# Side-chain requirements of a nanobody directed at bacterial inositol monophosphatase

The chosen site on bacterial inositol monophosphatase posed a problem of mixed chemistry. Greasy strand residues lay alongside a helix bearing an acidic side chain and loops offering polar groups, so a binder had to cover hydrocarbon without stranding hydrogen-bond partners or charges. All structures and binding changes described here came from computational prediction, and none was measured.

Target sequence: MVIRAGDAAMQRFREGVIPDKKPDRSPVTAADREVERTIRDYVLSEYPHAEFFGEETGTHGNNPDLRFVVDPIDGTRAFVRGLPTWSVLLGIEAAGVPVVGIAYMPACGDFFSAVQGHGATHNGRRVRVSKVGPLADATVTHGCLQQFTESGLAAALVRLADTTDSARGFPDFDGYRQVLLGRSDAMVDPGVKPYDICAAAVLIREAGGRLTSIEGEETIYGGSAIASNGVIHDELVAALRATPQK

Starting nanobody: DVQLVESGGGLVNPGGSLRLSCAASGRVSSSFSFGWFRQAPGKEREFVVAIYGDGSTSDAVSLEGRFTISRDNAKNTVYLQINSLRPEDTAVYYCASKRGELFPNAFHPVLVHYWGQGTLVTVSS

Computed backbone of the complex, before any changes:
Amino acid sequence: MVIRAGDAAMQRFREGVIPDKKPDRSPVTAADREVERTIRDYVLSEYPHAEFFGEETGTHGNNPDLRFVVDPIDGTRAFVRGLPTWSVLLGIEAAGVPVVGIAYMPACGDFFSAVQGHGATHNGRRVRVSKVGPLADATVTHGCLQQFTESGLAAALVRLADTTDSARGFPDFDGYRQVLLGRSDAMVDPGVKPYDICAAAVLIREAGGRLTSIEGEETIYGGSAIASNGVIHDELVAALRATPQK
Amino acid sequence: DVQLVESGGGLVNPGGSLRLSCAASGRVSSSFSFGWFRQAPGKEREFVVAIYGDGSTSDAVSLEGRFTISRDNAKNTVYLQINSLRPEDTAVYYCASKRGELFPNAFHPVLVHYWGQGTLVTVSS
Repeated sequence: MVIRAGDAAMQRFREGVIPDKKPDRSPVTAADREVERTIRDYVLSEYPHAEFFGEETGTHGNNPDLRFVVDPIDGTRAFVRGLPTWSVLLGIEAAGVPVVGIAYMPACGDFFSAVQGHGATHNGRRVRVSKVGPLADATVTHGCLQQFTESGLAAALVRLADTTDSARGFPDFDGYRQVLLGRSDAMVDPGVKPYDICAAAVLIREAGGRLTSIEGEETIYGGSAIASNGVIHDELVAALRATPQK
Repeated sequence: DVQLVESGGGLVNPGGSLRLSCAASGRVSSSFSFGWFRQAPGKEREFVVAIYGDGSTSDAVSLEGRFTISRDNAKNTVYLQINSLRPEDTAVYYCASKRGELFPNAFHPVLVHYWGQGTLVTVSS
């Protein structure tokens, strides 16, 4: 289902699209709407009592025990510009806890899957985060610069440069992909919605890592995310604080 | 429209083996996934093992491969083979099934469409 939806979007990606603007000035395309509708219809046919939360259609139903959380095209800006780093993201929450995560990057050929207690896989093979520590030896990926400034986290971005071996901007789910593959030791994402990181929360945890808000809280509802190998996580939270910790 | 009935539970000695059966009736197809969960007294229900429509299996990492699932499509019956039984294996064992269309290789309780009533396995101390 997720693979079929993502592959259907590949034709629009190759041809190019003209995006619409949402009230918050973020882009949306016909592909975003088509992918979400396809996933939503399929989910509700199999789980008619499920709650469905999608970026483009909002909330359908009311069932906190079974909630599907969907970002139909994470990285719509990349999609529109012809960059391959966009993904289809599907997460499932049970009683507020992310328990299933799926991420598909059709243009990259990457498919990630995790189920609580089953570990994480990439293209059918087990994956694990890195074991690099301390933070000073770490390679870190980070999200959009505009989101750092809009979230009041410009100083945190500078501290990444001061406290790590290397920090690079990686778009959208691609930053989390590098953590899952052990190529990056953490991803720092200053501005996220739950549908951006629900799948990542399960994938990172099942790969042996941690995902929290920038403040260190284990939630996908905190507006920000740090996904890491676990080894450097507490150090990274401390390094990113806007004021000295007492 | 699908019913799952477990059998084969009982009292067994430590180090022994036991085979549980789960008979499925109703609108079952070969694409359905089946699995076993267990629940010890005062504990949460935990995943044991699953078999998918393509015949592949997955098992709980913590159970050290002592649990094997198999399926007889002609009889619509799923089996759980438990080897090297330990007192901590004492639990009610539940058969579970889900349709395989949406998540063909994932088996979590929230995705389960049908549950059996359970069969008790007691391992003597």

Residues are numbered sequentially along each chain, without an antibody numbering scheme. The nanobody initially engaged the target almost entirely through its third complementarity-determining region (CDR3). Each round was compared with the parent sequence, meaning the best design up to that point. All edits refer to the binder and lie in CDR3 unless otherwise stated.

## 1. p.Leu111Ile

Were the binder to take on p.Leu111Ile, the predicted result would be essentially no change in binding. Both isomers rested against target Tyr47 and hydrogen-bonded to it through their backbone, so moving the side-chain branch appeared to matter little. The parent was retained.

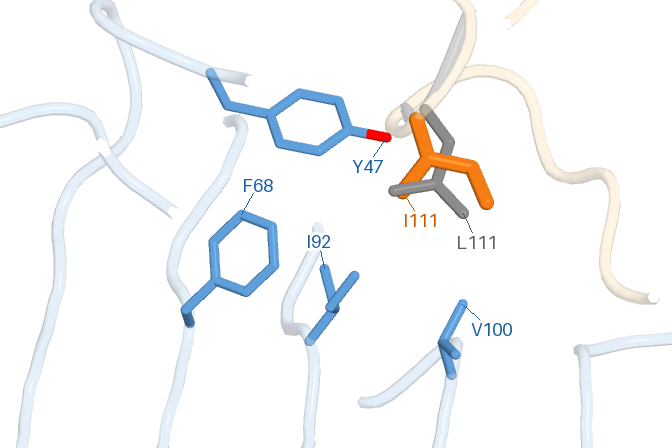
The p.Leu111Ile edit near target Tyr47, Phe68 and Ile92, with the old side chain in gray, the new one in orange and target residues in blue. Dashes in these pictures mark polar contacts in a single prediction; a bond that most other predictions lack is treated as absent in the text.

## 2. p.Val28Thr and p.Leu102Thr

In the modelled complex, the variant combining p.Val28Thr and p.Leu102Thr enhanced affinity. Position 28, in CDR1, made no lasting target contact with either residue. Leu102 had lain against target Met1, Tyr42, Val43, Glu46 and Tyr47. Threonine kept all but Tyr47 and added hydrogen bonds to Glu46 and the Tyr42 backbone, although binder Arg99 lost its salt bridge to Glu46. Position 102 was the likelier source of the gain, but neither edit was tested alone. Both entered the parent sequence.

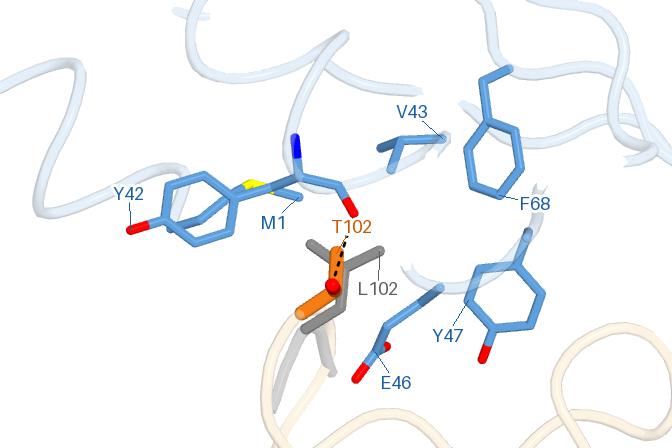
The p.Leu102Thr edit beside target Met1, Tyr42, Val43 and Glu46.

## 3. p.Glu101Leu

When p.Glu101Leu was made, predicted binding went down. Glu101 had sat close to the like charge of target Glu46, but had also hydrogen-bonded to it through the backbone. Leucine lost that bond and only grazed target Met1. Relieving the repulsion apparently did not compensate, and the edit was dropped.

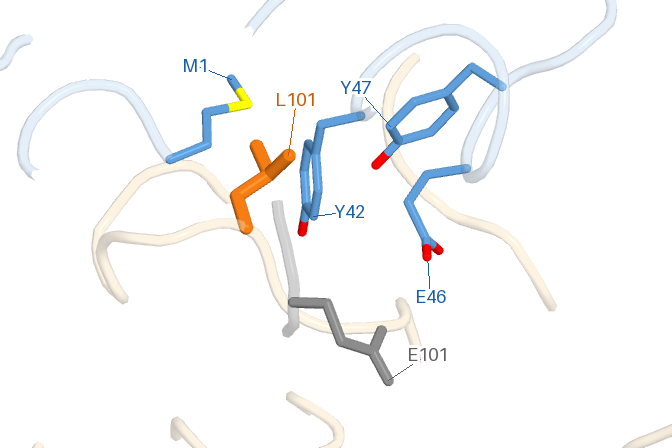
The p.Glu101Leu edit near target Met1 and Glu46.

## 4. p.Phe103Tyr and p.Val110Lys

The sequence containing p.Phe103Tyr and p.Val110Lys was predicted to bind far more loosely. Phe103 had occupied a hydrophobic pocket formed by target Met1, Val43, Tyr47, Phe68, Leu90, Ile92 and Ile102, while Val110 had touched target Leu66 and Ala94. The variant could not be placed reliably on the target. Either a hydroxyl or a charge could be costly in such apolar surroundings, and both edits were discarded.

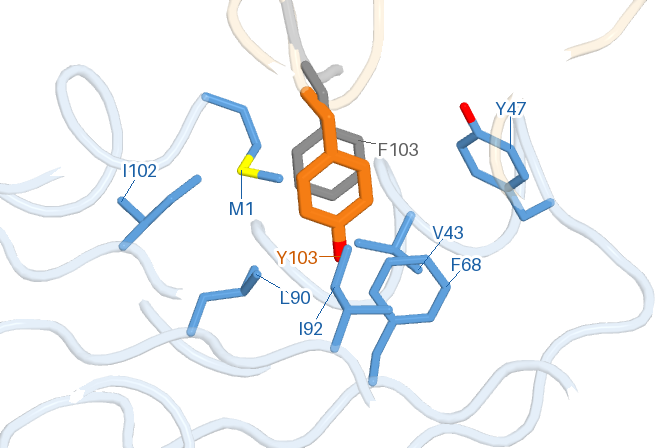
The p.Phe103Tyr variant laid onto the earlier pose, among target Tyr47, Phe68, Leu90 and Ile92.

## 5. p.His108Tyr

With p.His108Tyr, the expected result was a loss of binding. Histidine had contacted target Val99 and Val115 and hydrogen-bonded to Gln116. Tyrosine kept both valines and reached Ala94 but gave up the hydrogen bond, suggesting that a well-placed polar ring was worth more than extra surface. His108 stayed.

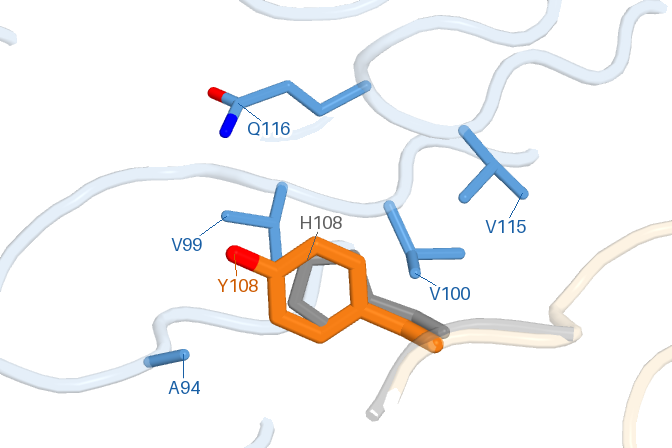
The p.His108Tyr edit with target Ala94, Val99, Val115 and Gln116.

## 6. p.Ala106Val

The p.Ala106Val variant was computed to enhance affinity. Alanine had scarcely reached target Val115, whereas valine nestled against both Val100 and Val115. Its two additional methyl groups probably filled vacant hydrophobic space on these strands. Val106 joined the parent sequence.

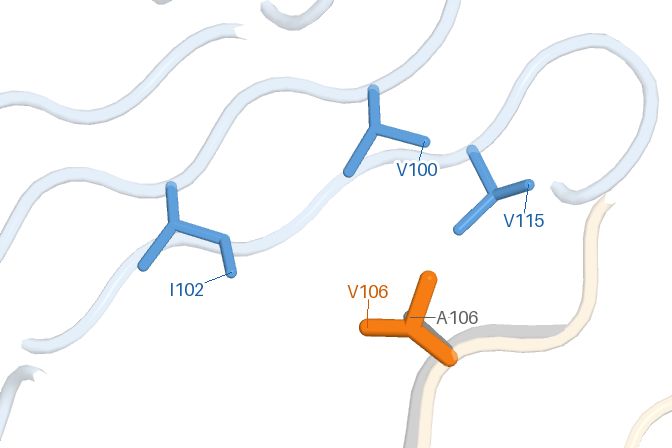
The p.Ala106Val edit against target Val100 and Val115.

## 7. p.Arg99Leu and p.Phe107Pro

On introducing p.Arg99Leu and p.Phe107Pro, predicted binding fell sharply. Leu99 leaned on target Glu46, which arginine had only brushed. Pro107 touched target Val115 and His118, but the backbone hydrogen bond from Phe107 to His118 disappeared, as did the contacts of framework Val61 with target Gly117 and His118. Proline lacks an amide hydrogen and restricts the backbone, making it a plausible but unisolated cause. Neither edit was kept.

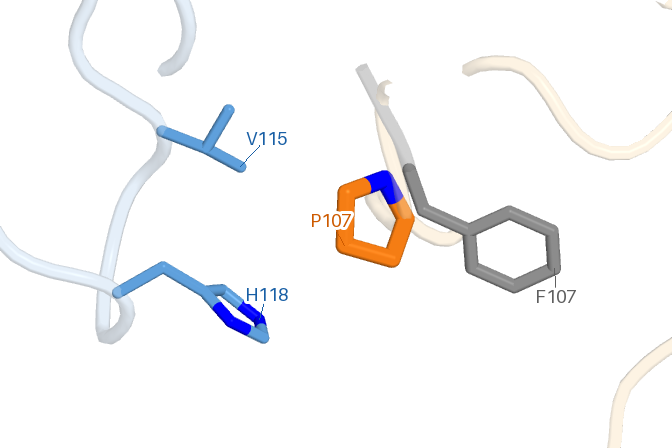
The p.Phe107Pro edit beside target Val115 and His118.

## 8. p.Gly100Pro and p.Leu111Ile

The sequence carrying p.Gly100Pro and p.Leu111Ile bound much more loosely in the model. Pro100 lost glycine's faint contact with target Glu46. Ile111 held target Tyr47 but missed Phe68 and Ile92, which leucine reached in this parent, and binder Thr102 no longer lay against target Tyr42 and Val43. Since isoleucine had been tolerated in an earlier parent, distortion of the loop by proline seemed the likelier explanation. The pair was set aside.

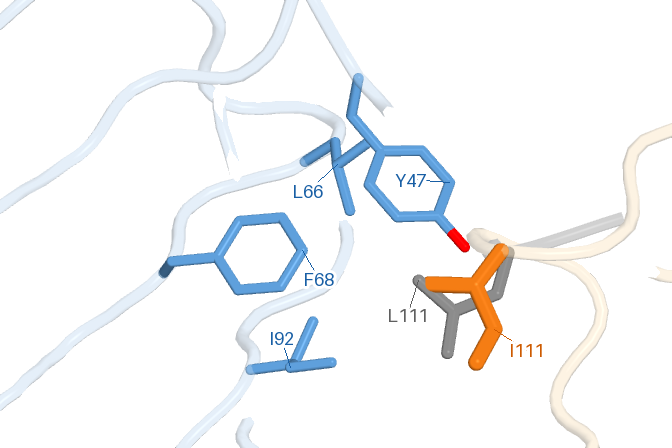
The p.Leu111Ile edit near target Tyr47, Leu66, Phe68 and Ile92.

## 9. p.Arg99Tyr

Adopting p.Arg99Tyr left predicted binding about the same. Tyrosine made fuller contact with target Glu46 than arginine had, without evident benefit. The positive charge at position 99 therefore seemed dispensable in this parent, which went forward unaltered.

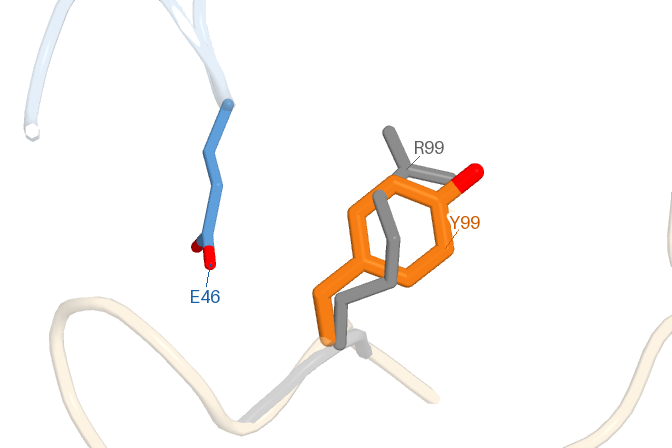
The p.Arg99Tyr edit next to target Glu46.

## 10. p.Phe103Lys and p.Leu111Thr

The variant with p.Phe103Lys and p.Leu111Thr greatly reduced computed affinity. Phe103 and Leu111 had shared target Tyr47, Phe68 and Ile92, and their replacement left no trustworthy binding arrangement. Burying a charge and shrinking a neighbouring hydrophobe could each have contributed. Both edits were rejected.

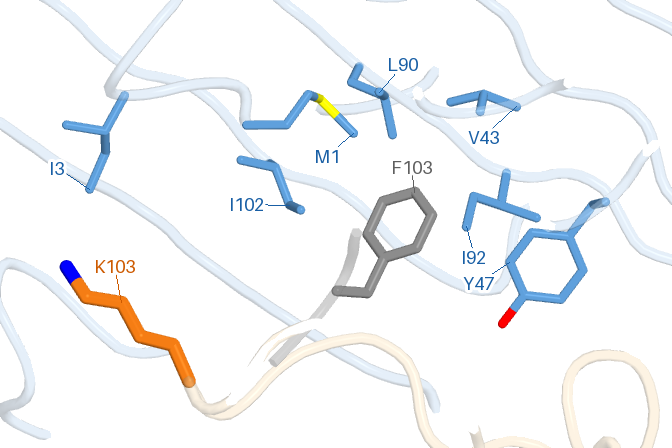
The p.Phe103Lys variant laid onto the earlier pose, among target Val43, Tyr47, Leu90 and Ile92.

## 11. p.Phe107Val

When p.Phe107Val was made, predicted binding dropped steeply. The backbone hydrogen bond to target His118 vanished, and binder Val61 again parted from target Gly117 and His118. Valine has the same backbone groups as phenylalanine, so the aromatic side chain may have served to shape the loop, a role that proline would not fill either. Phe107 was retained.

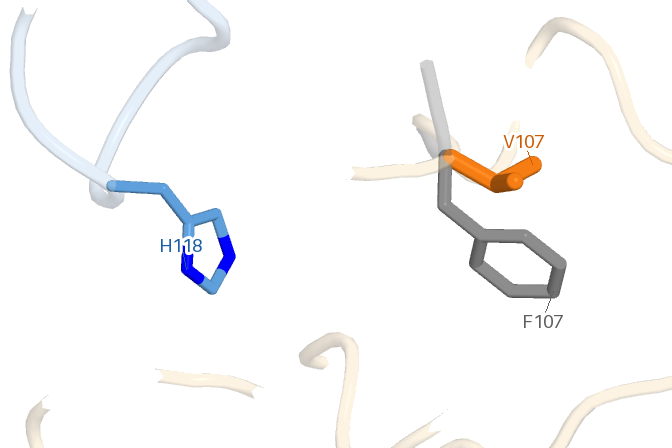
The p.Phe107Val edit near target His118.

## 12. p.Val106Pro

The sequence containing p.Val106Pro was predicted to bind far more loosely. Proline kept target Val115 but exchanged Val100 for His118, while binder Val61 lost its hold on target Gly117 and His118. Hydrophobicity alone appeared insufficient here, perhaps because the ring redirected the backbone. Val106 remained.

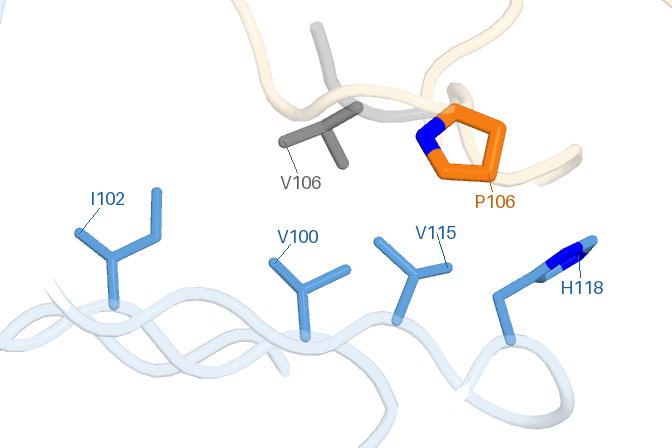
The p.Val106Pro edit with target Val100, Val115 and His118.

## 13. p.Phe103Gly

Were the binder to take on p.Phe103Gly, the modelled result would be a large loss of binding. Glycine kept none of phenylalanine's pocket contacts, and neighbouring Thr102 lost its backbone hydrogen bond to target Glu46. A regained salt bridge between binder Arg99 and Glu46 did not rescue the design. This single edit, which was not kept, indicated that the pocket needed an occupant.

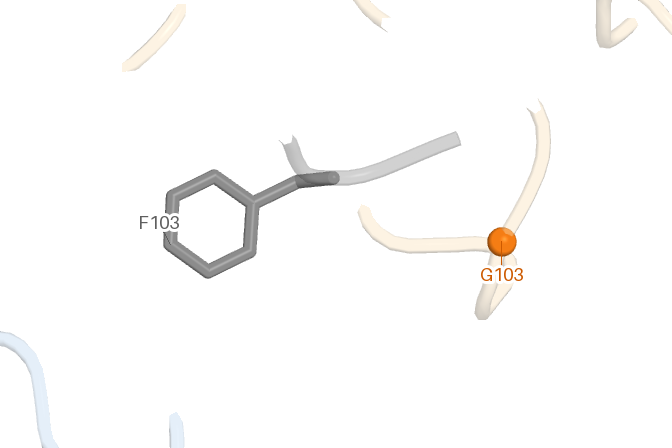
The p.Phe103Gly edit with the old binder laid onto the new pose, where no target residue is close enough to be drawn.

## 14. p.Thr102Leu and p.Val106Ser

Together, p.Thr102Leu and p.Val106Ser reduced predicted affinity. The binder shifted, and Leu102 traded threonine's hydrogen bonds for backbone pairing with target Met1 and Val2, while reaching Phe68 and Leu90. Ser106 abandoned target Val100 and Val115. The outcome agreed with rounds 2 and 6 but could not be divided between the edits, and the parent stood.

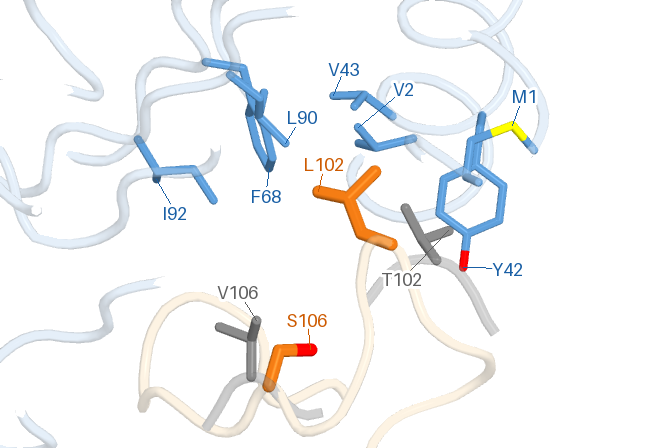
The p.Thr102Leu and p.Val106Ser edits, with target Met1, Val2, Tyr42, Phe68 and Leu90.

## 15. p.Thr102Ile

With p.Thr102Ile, computed binding stayed roughly level. Isoleucine contacted target Met1, Tyr42 and Glu46 without any of threonine's hydrogen bonds, and binder Arg99 recovered its salt bridge to Glu46. Those hydrogen bonds were thus replaceable, and the β-branched shape common to threonine and isoleucine may have mattered more. Thr102 was kept.

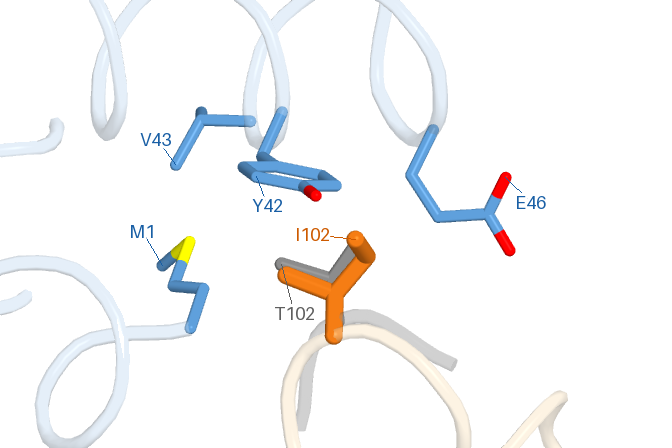
The p.Thr102Ile edit beside target Met1, Tyr42, Val43 and Glu46.

## 16. p.Val110Arg

The sequence containing p.Val110Arg was expected to bind more loosely. Arginine kept target Ala94 and hydrogen-bonded to the Asp65 backbone, but relinquished Leu66. Binder His108 also lost its hydrogen bond to target Gln116. A long, charged side chain seemed to unsettle this edge of the site, and the edit was not adopted.

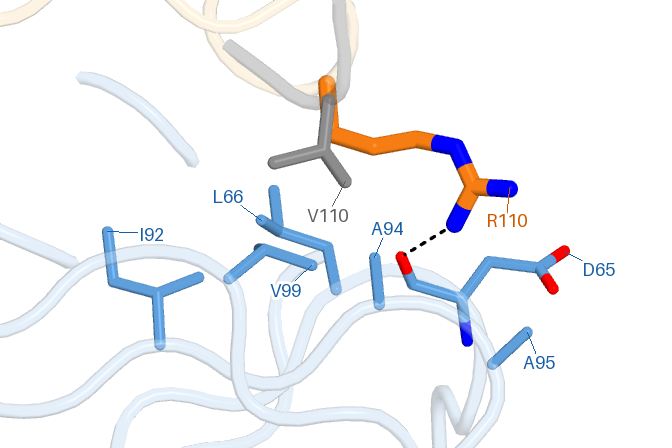
The p.Val110Arg edit near target Asp65, Leu66 and Ala94.

## 17. p.Phe103Leu, p.Pro109Arg and p.Val110Ala

When the binder took on p.Phe103Leu, p.Pro109Arg and p.Val110Ala, the predicted result was an improvement in binding. Leu103 retained only target Met1 and Phe68 from the pocket, position 109 had no persistent target contact before or after, and Ala110 merely skimmed target Leu66 and Ala94. Binder Leu111 exchanged target Phe68 for Leu66, and binder Glu101 and His113 gained hydrogen bonds to target Glu46. The loop may have settled more comfortably, but the contacts did not clearly explain the gain, and no edit could be credited alone. All three were carried forward.

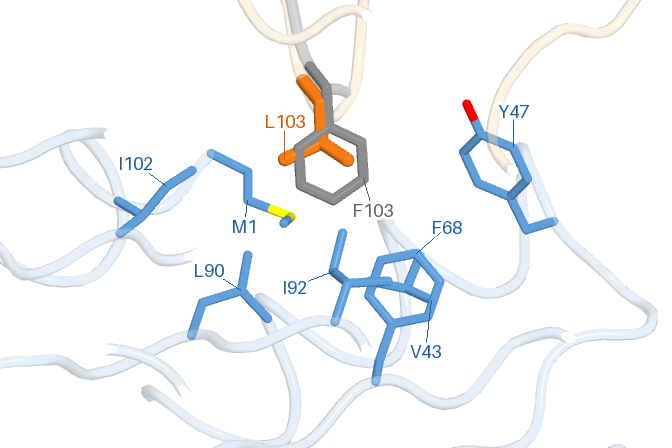
The p.Phe103Leu edit in the pocket lined by target Met1, Tyr47, Phe68, Leu90 and Ile92.

## The resulting design and the demands of the site

The best design overall came from round 17 and carried p.Val28Thr, p.Leu102Thr, p.Phe103Leu, p.Ala106Val, p.Pro109Arg and p.Val110Ala. It was predicted to bind far better than the starting nanobody, with a confidently modelled interface.

Final sequence: DVQLVESGGGLVNPGGSLRLSCAASGRTSSSFSFGWFRQAPGKEREFVVAIYGDGSTSDAVSLEGRFTISRDNAKNTVYLQINSLRPEDTAVYYCASKRGETLPNVFHRALVHYWGQGTLVTVSS

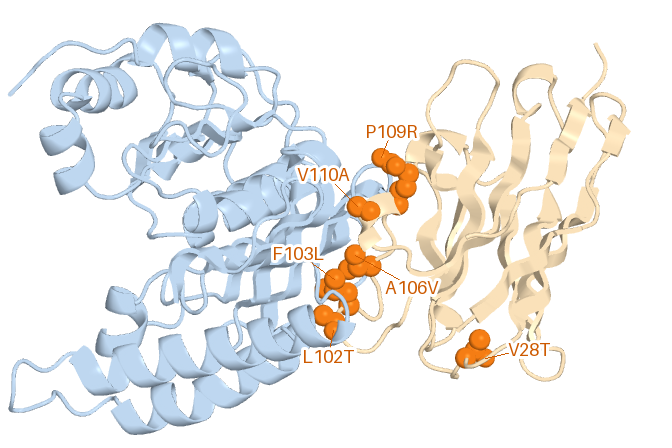
The whole final complex, with the target in pale blue, the binder in pale orange and side chains that differ from the start as orange spheres.

The predictions favored a hydrophobic centre in CDR3. Position 103 needed a substantial apolar side chain, phenylalanine or leucine, facing target Met1 and Phe68. Valine suited position 106 against target Val100 and Val115, and leucine suited position 111 against target Tyr47, with isoleucine tolerated in the starting design. Position 110 did best when small and uncharged.

Around this centre, the predictions favored threonine or isoleucine at 102 against the target helix, glutamate over leucine at 101, and histidine at 108 for its hydrogen bond to target Gln116. Phenylalanine at 107 appeared to support the contacts with target Gly117 and His118, including those of framework Val61. A salt bridge from position 99 to target Glu46 was optional.

The models disfavored emptying position 103, placing valine at 107, arginine at 110 or proline at 106. Proline at 100 or 107, tyrosine or lysine at 103, serine at 106, lysine at 110 and threonine at 111 also warranted caution, although each was seen only alongside another edit.